The target is the endoribonuclease YbeY from Candidatus Yonathbacteria, or possibly one domain of it: MPTSVPFLALKDAALGSNYDLSLVFIDPKESQHLNTVHRGKDKPANILSFPLSKTSGEIFIDLKTARGQAPDFEQEFENFIAFLFVHGLFHLKGFDHSAIMERKERALCKKFNIKLAS

The starting nanobody, numbered sequentially like the target, is: QVQLVETGGGLVQAGGSLRLSCAASGRTSSIYVYAWFRQAPGTEREFVALIDDDGDITYADSVKGRFVISRDNDKNMAYLQMNSLKSEDTAIYYCGATRSYFPNFYGSPDAYPYWGQGTQVTVSS

The predicted pose of the binder on its target:
Amino acid sequence: MPTSVPFLALKDAALGSNYDLSLVFIDPKESQHLNTVHRGKDKPANILSFPLSKTSGEIFIDLKTARGQAPDFEQEFENFIAFLFVHGLFHLKGFDHSAIMERKERALCKKFNIKLAS
Amino acid sequence: QVQLVETGGGLVQAGGSLRLSCAASGRTSSIYVYAWFRQAPGTEREFVALIDDDGDITYADSVKGRFVISRDNDKNMAYLQMNSLKSEDTAIYYCGATRSYFPNFYGSPDAYPYWGQGTQVTVSS
Repeated sequence: MPTSVPFLALKDAALGSNYDLSLVFIDPKESQHLNTVHRGKDKPANILSFPLSKTSGEIFIDLKTARGQAPDFEQEFENFIAFLFVHGLFHLKGFDHSAIMERKERALCKKFNIKLAS
Repeated sequence: QVQLVETGGGLVQAGGSLRLSCAASGRTSSIYVYAWFRQAPGTEREFVALIDDDGDITYADSVKGRFVISRDNDKNMAYLQMNSLKSEDTAIYYCGATRSYFPNFYGSPDAYPYWGQGTQVTVSS
């Protein structure tokens, strides 16, 4: 369990305290199933995010897959989970990926001392 | 570790074509996504195109219909065929790669732990 990651504080900073977020930790089998059903990809994903409404959404994190991938990014496990989670939050916030959204993601990571990919 | 080297940049007149190559070496058998990004002076890196190991492709709207991404897994290569070039396509073009499946993130440079040095493309009018 990534106990050092401030999930609630990050969620509130990115989406506001009134946003209803469901955060679920899943294994690679569950991750692969969700990815197949929703994206047509027969692979586990480290993170999946699904907006449900303007004020609600779901994030699923596959901790085992993410742990295996963290060394590629030269990050410690809990930092990598926080990094993934911030991206998931900003995905829920908007439909379009943009430079403004990326700048806000990076600013939030800096505020919470989350290392970025170099 | 994965190393990437871009080639094929240069000076080209507007309306012309150019083909970029990205050669991967190292732990290449597990590369899931190759992507091209570009950066003009005073801007952040901008997504151009990606191709995953299933052959699924995404393009930025600004290049759709003009650029074609491809990959050759036997040669550990990715390519970007750039047609109908415009002055606004002038930039340093970077090849990125990841071994991670990271959906909805591939438009961000942060999804790619491996990068080449970049190759300059200059489109003159």

All the structures and binding effects we discuss come from computational prediction, and none from an experiment.

We begin with Y101N and D110Q, both in the binder's CDR3. Tyr101 hydrogen-bonds to the target's Asn35 and rests on Lys41 and Ala45, while Asp110 lies against the target's Phe83. Under these mutations, the interface is predicted to become stronger, and this candidate becomes the baseline. Asn101 hydrogen-bonds to the backbone of the target's Pro44 and keeps a main-chain bond to Asn46. Gln110 stays on Phe83 and reaches the backbone of Ala117. A neutral amide plausibly suits that aromatic neighbor better than a charge does, though either mutation could be responsible.

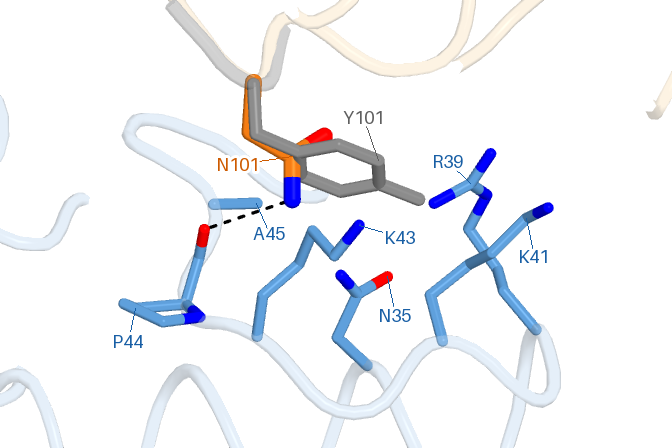
Y101N beside the target's Asn35, Lys41, Pro44 and Ala45, with the old side chain gray, the new one orange and target residues blue. Here and below, any dashes link polar atoms that lie close in one sampled model; the discussion ignores those that don't recur across predictions.

Next come N104Y and P113V in CDR3. Asn104 sits on the target's His91, its backbone bonded to His87, and Pro113 rests on the target's Asp72 and Phe73. It would seem that the pair leaves predicted affinity far lower, so we keep the baseline. No reliable bound arrangement emerges, leaving no contacts to read. Tyrosine may be too bulky, or the loop may need proline's rigidity.

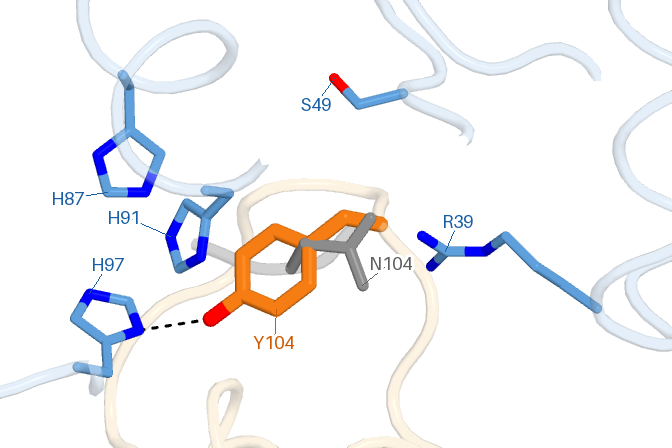
N104Y near the target's Arg39, His87 and His91.

Now take N101Y with N104S. Asn101 holds the target's backbone at Pro44 and Asn46, and Asn104 touches His87 and His91. For this variant, the computed strength of binding shrinks, and the baseline stands. Ser104 preserves its predecessor's contacts. Tyr101 regains the target's Asn35 but lacks both backbone bonds, which may be a poor trade.

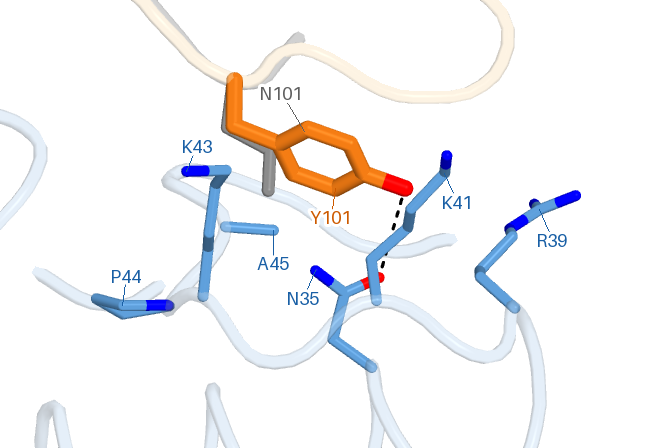
N101Y near the target's Asn35, Lys41 and Pro44.

S100G is a lone CDR3 mutation, at a serine that hydrogen-bonds to the target's Gln69 and leans on Phe73. For S100G, predicted binding is higher, and we carry it forward. Gly100 only grazes the target's Asn46 and Gln69. Nearby, the binder's Arg99 settles against the target's Asp72, while its Phe102 leaves Phe83. The contacts hardly explain the gain, but glycine may let the loop adopt a more comfortable shape.

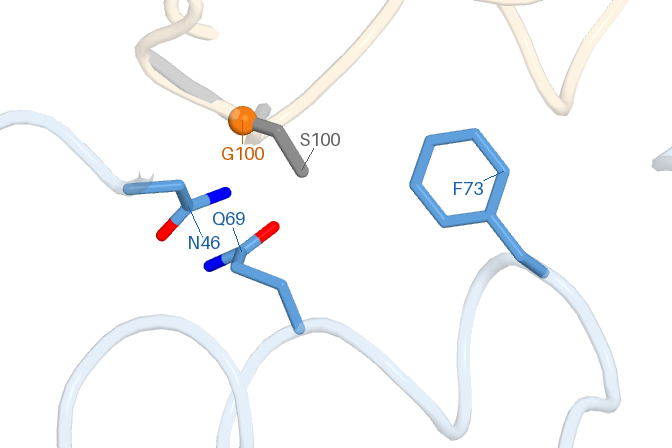
S100G with the target's Asn46, Gln69 and Phe73.

The next candidate pairs D54P in CDR2 with F105L in CDR3. Asp54 forms salt bridges with the target's Lys41 and Lys43, and Phe105 lies against its Phe83 and His87. This variant's affinity is estimated to be far below that of the baseline, so neither mutation is kept. Pro54 has no lasting contact, and Leu105 retains only His87. Losing the charge pairing and losing the aromatic surface could both be costly.

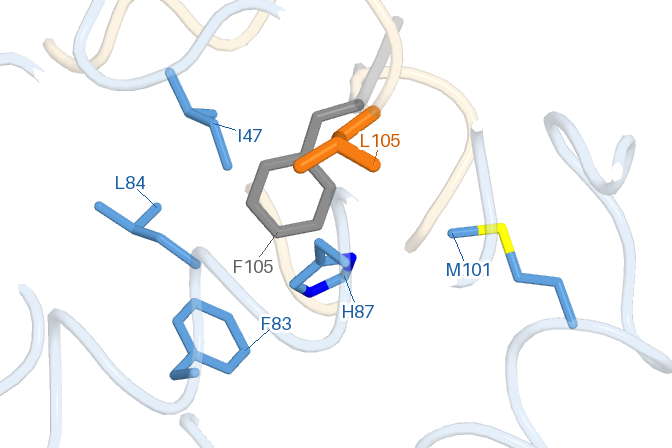
F105L near the target's Phe83, Leu84 and His87.

Consider N104D and G107R, both in CDR3. Asn104 here hydrogen-bonds to the target's His91, and Gly107 just brushes its His97. With these mutations, the model suggests, the binder may well bind more avidly, and we have a new baseline. Asp104 stays on His91 and forms a salt bridge with the target's Arg39, while Arg107 lies against His97. The binder's framework Glu44 also pairs with the target's Arg106. An acid facing Arg39 is an attractive explanation, although Arg107 may contribute too.

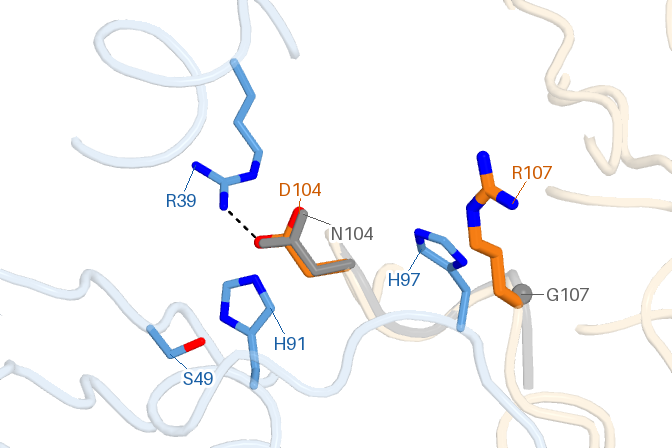
N104D and G107R with the target's Arg39, His91 and His97.

We turn to Q110W and P113Y. Gln110 touches the target's Phe83 and the backbone of Ala117, and Pro113 sits on its Asp72 and Phe73. Under this pair, the interface is expected to become much weaker, and the baseline stays. The prediction yields no trustworthy complex. Large rings may simply not fit at one or both positions.

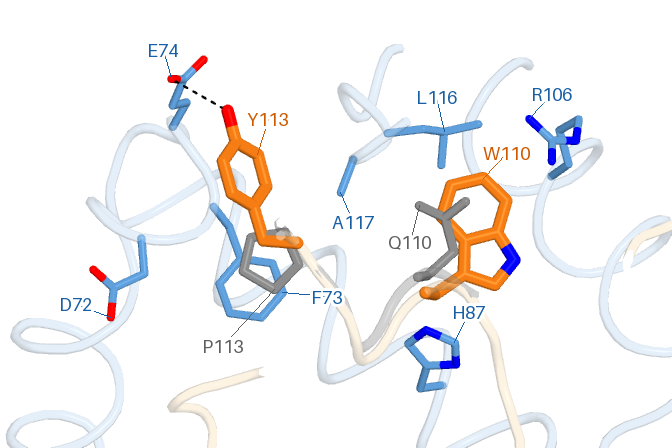
Q110W and P113Y near the target's Asp72, Phe73, Leu116 and Ala117.

P113A changes only that proline on the target's Asp72 and Phe73. It would seem that P113A leaves computed affinity lower, so the proline remains. Ala113 touches the same target residues, so the contacts do not explain the loss. Proline's ring probably steadies the loop, which would also fit the results for the pairs containing valine or tyrosine here.

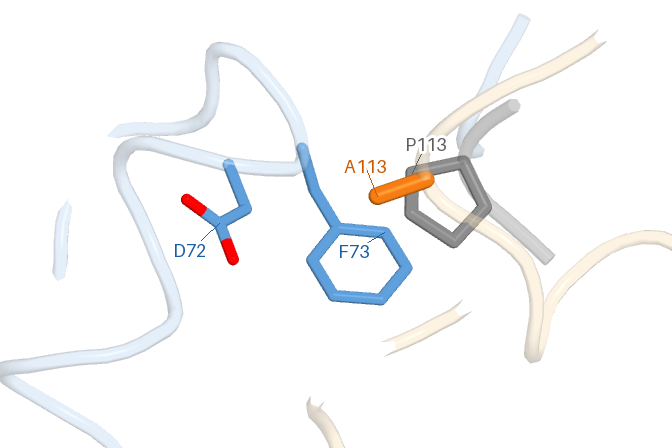
P113A against the target's Asp72 and Phe73.

Now we try N101L and P109R in CDR3. Asn101 touches the target's Lys43 and Ala45 and bonds to the backbone at Pro44 and Asn46, while Pro109 rests on the target's Glu102. For this variant, the predicted strength of binding grows, and both mutations enter the baseline. Leu101 sits against Pro44, keeps the main-chain bond to Asn46, and adds one from its own backbone to the target's Gln69. Arg109 finds no stable partner. Leucine's nonpolar fit on Pro44 is the more visible explanation, but an indirect effect of Arg109 remains possible.

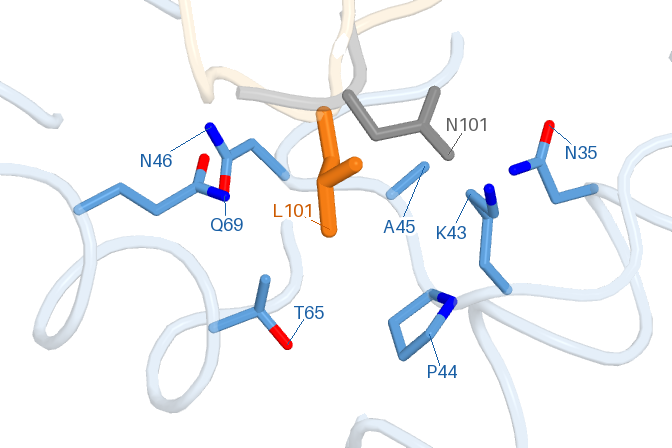
N101L with the target's Pro44, Asn46 and Gln69.

Next are D52E in CDR2 and F102K in CDR3. Asp52 pairs with the target's Lys41, and Phe102 nestles among its Asn46, Phe73 and Leu84. For this candidate, modelled binding is much lower, and we set it aside. Glu52 keeps the salt bridge, and Lys102 has the same neighbors as the phenylalanine. The likelier culprit is the lysine, since placing a charge in a largely hydrophobic site means giving up favorable contact with water.

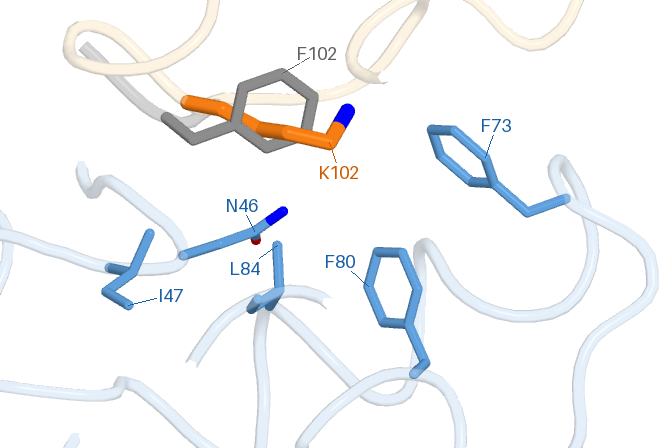
F102K among the target's Asn46, Phe73 and Leu84.

D104N and R109P each restore a starting residue. Asp104 pairs with the target's Arg39 and rests on His91, whereas Arg109 has no consistent contact. This variant's affinity is estimated to fall well short of the baseline's, so we keep neither mutation. Asn104 stays on His91 but loses the salt bridge, and Pro109 only skims the target's Glu102. Asparagine is nearly the same shape as aspartate, which points to the charge, though position 109 changes too.

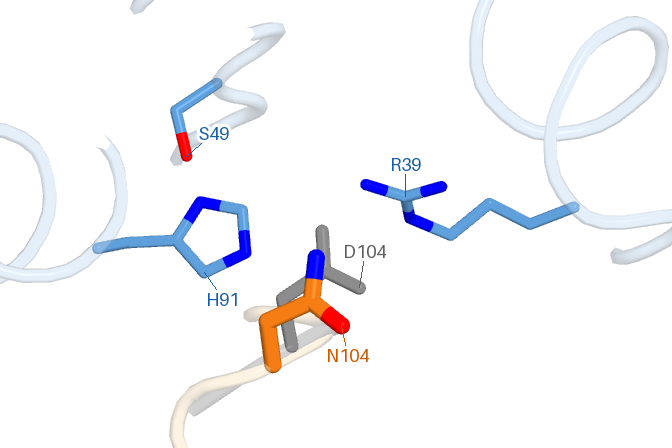
D104N near the target's Arg39 and His91.

Take D52G with D104S. Both aspartates form salt bridges, Asp52 with the target's Lys41 and Asp104 with its Arg39. With these mutations, the binder is predicted to bind far less avidly, and the baseline holds. Gly52 falls out of contact. Ser104 makes backbone hydrogen bonds to the target's His87 and His97, and the binder's Pro103 slips off Leu48. Those hydrogen bonds apparently cannot make up for the lost charge pairs.

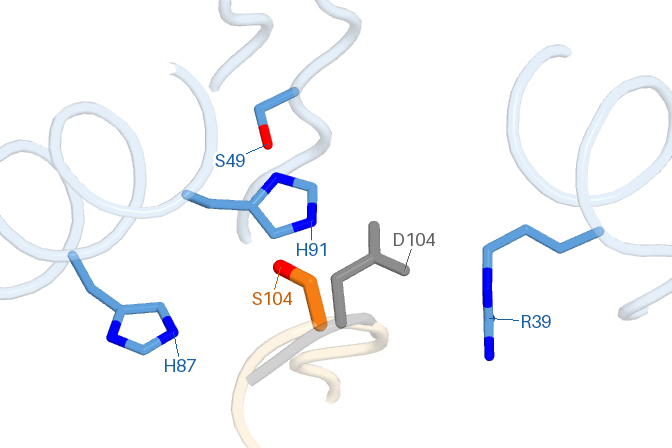
D104S near the target's Arg39, His87 and His91.

Then we have P103I and Y114N in CDR3. Pro103 fits against the target's Arg39, Ala45 and Leu48, and Tyr114 both leans on and hydrogen-bonds to its Asp72. Under this pair, the computed interface becomes much weaker, and the baseline is unchanged. Ile103 keeps the proline's neighbors, but Asn114 no longer holds Asp72, probably being too short. That loss, a more flexible loop at 103, or both could account for the result.

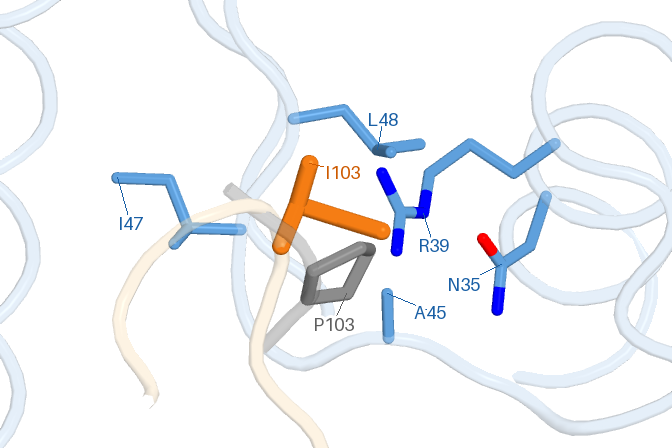
P103I against the target's Arg39, Ala45 and Leu48.

Another candidate combines F105W and R107V. Phe105 rests on the target's His87, and Arg107 on its His97. It would seem that these mutations leave predicted affinity lower, so they are not carried forward. Yet Trp105 spreads across the target's Phe83, Leu84 and His87 and hydrogen-bonds to that histidine, while Val107 stays on His97. The contacts offer no explanation, and they remind us that touching more surface need not improve a design.

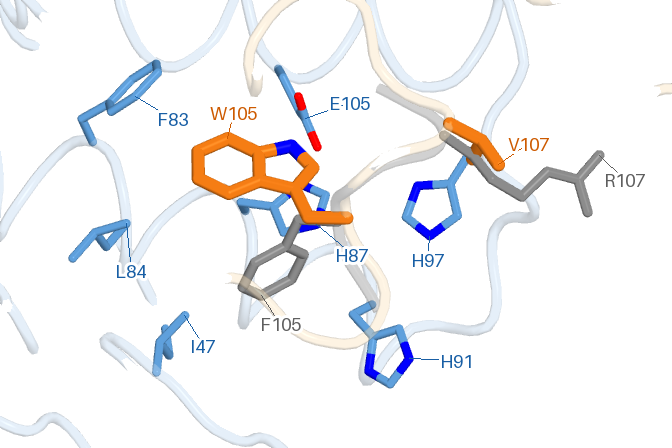
F105W and R107V with the target's Phe83, Leu84, His87 and His97.

Y112L alters a CDR3 tyrosine that scarcely reaches the target's Phe73. For this variant, the expected strength of binding shrinks sharply, and we retain the tyrosine. Leu112 is just as peripheral, but elsewhere the binder's Asp104 leaves the target's His91, and its Gln110 loses the bond to Ala117. The binder's Glu44 also comes near the like-charged Glu102 of the target. Tyr112 probably supports the loop's shape, and so positions other residues.

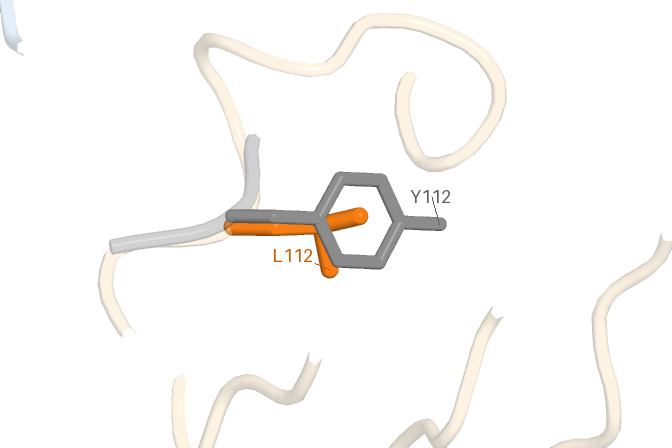
Y112L, with no target residue close enough to be drawn.

The best design overall is the baseline established by N101L and P109R. Relative to the start it carries S100G, Y101L, N104D, G107R, P109R and D110Q, and it is predicted to bind far better, with a confidently modelled interface.

Its sequence is: QVQLVETGGGLVQAGGSLRLSCAASGRTSSIYVYAWFRQAPGTEREFVALIDDDGDITYADSVKGRFVISRDNDKNMAYLQMNSLKSEDTAIYYCGATRGLFPDFYRSRQAYPYWGQGTQVTVSS

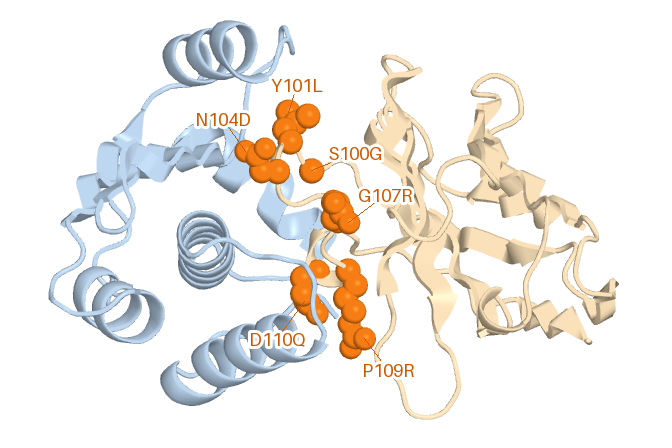
The whole final complex, with the target pale blue, the binder pale orange and the side chains that differ from the start as orange spheres.

So what does this target want? The predictions favor acids facing its basic residues: the binder's Asp52, Asp54 and Asp56 around Lys41, and Asp104 at Arg39. The target's Asp72 is met by the binder's Arg99 and Tyr114. In the middle of CDR3, they favor glycine at 100, then nonpolar residues: Leu101 on the target's Pro44, Phe102 between Phe73 and Leu84, Pro103 on Ala45 and Leu48, and Phe105 on His87. Further along, the preferred design sets Arg107 on the target's His97 and a neutral Gln110 by Phe83 and Ala117, and keeps Tyr112 and Pro113, probably to shape the loop.

The predictions disfavor removing the acids, putting a charge at 102, introducing large rings at 104, 110 or 113, and replacing the residues that seem to brace CDR3. Only the preferences at 100, 112 and 113 rest on single mutations. The others are inferred from paired mutations or from the modelled contacts.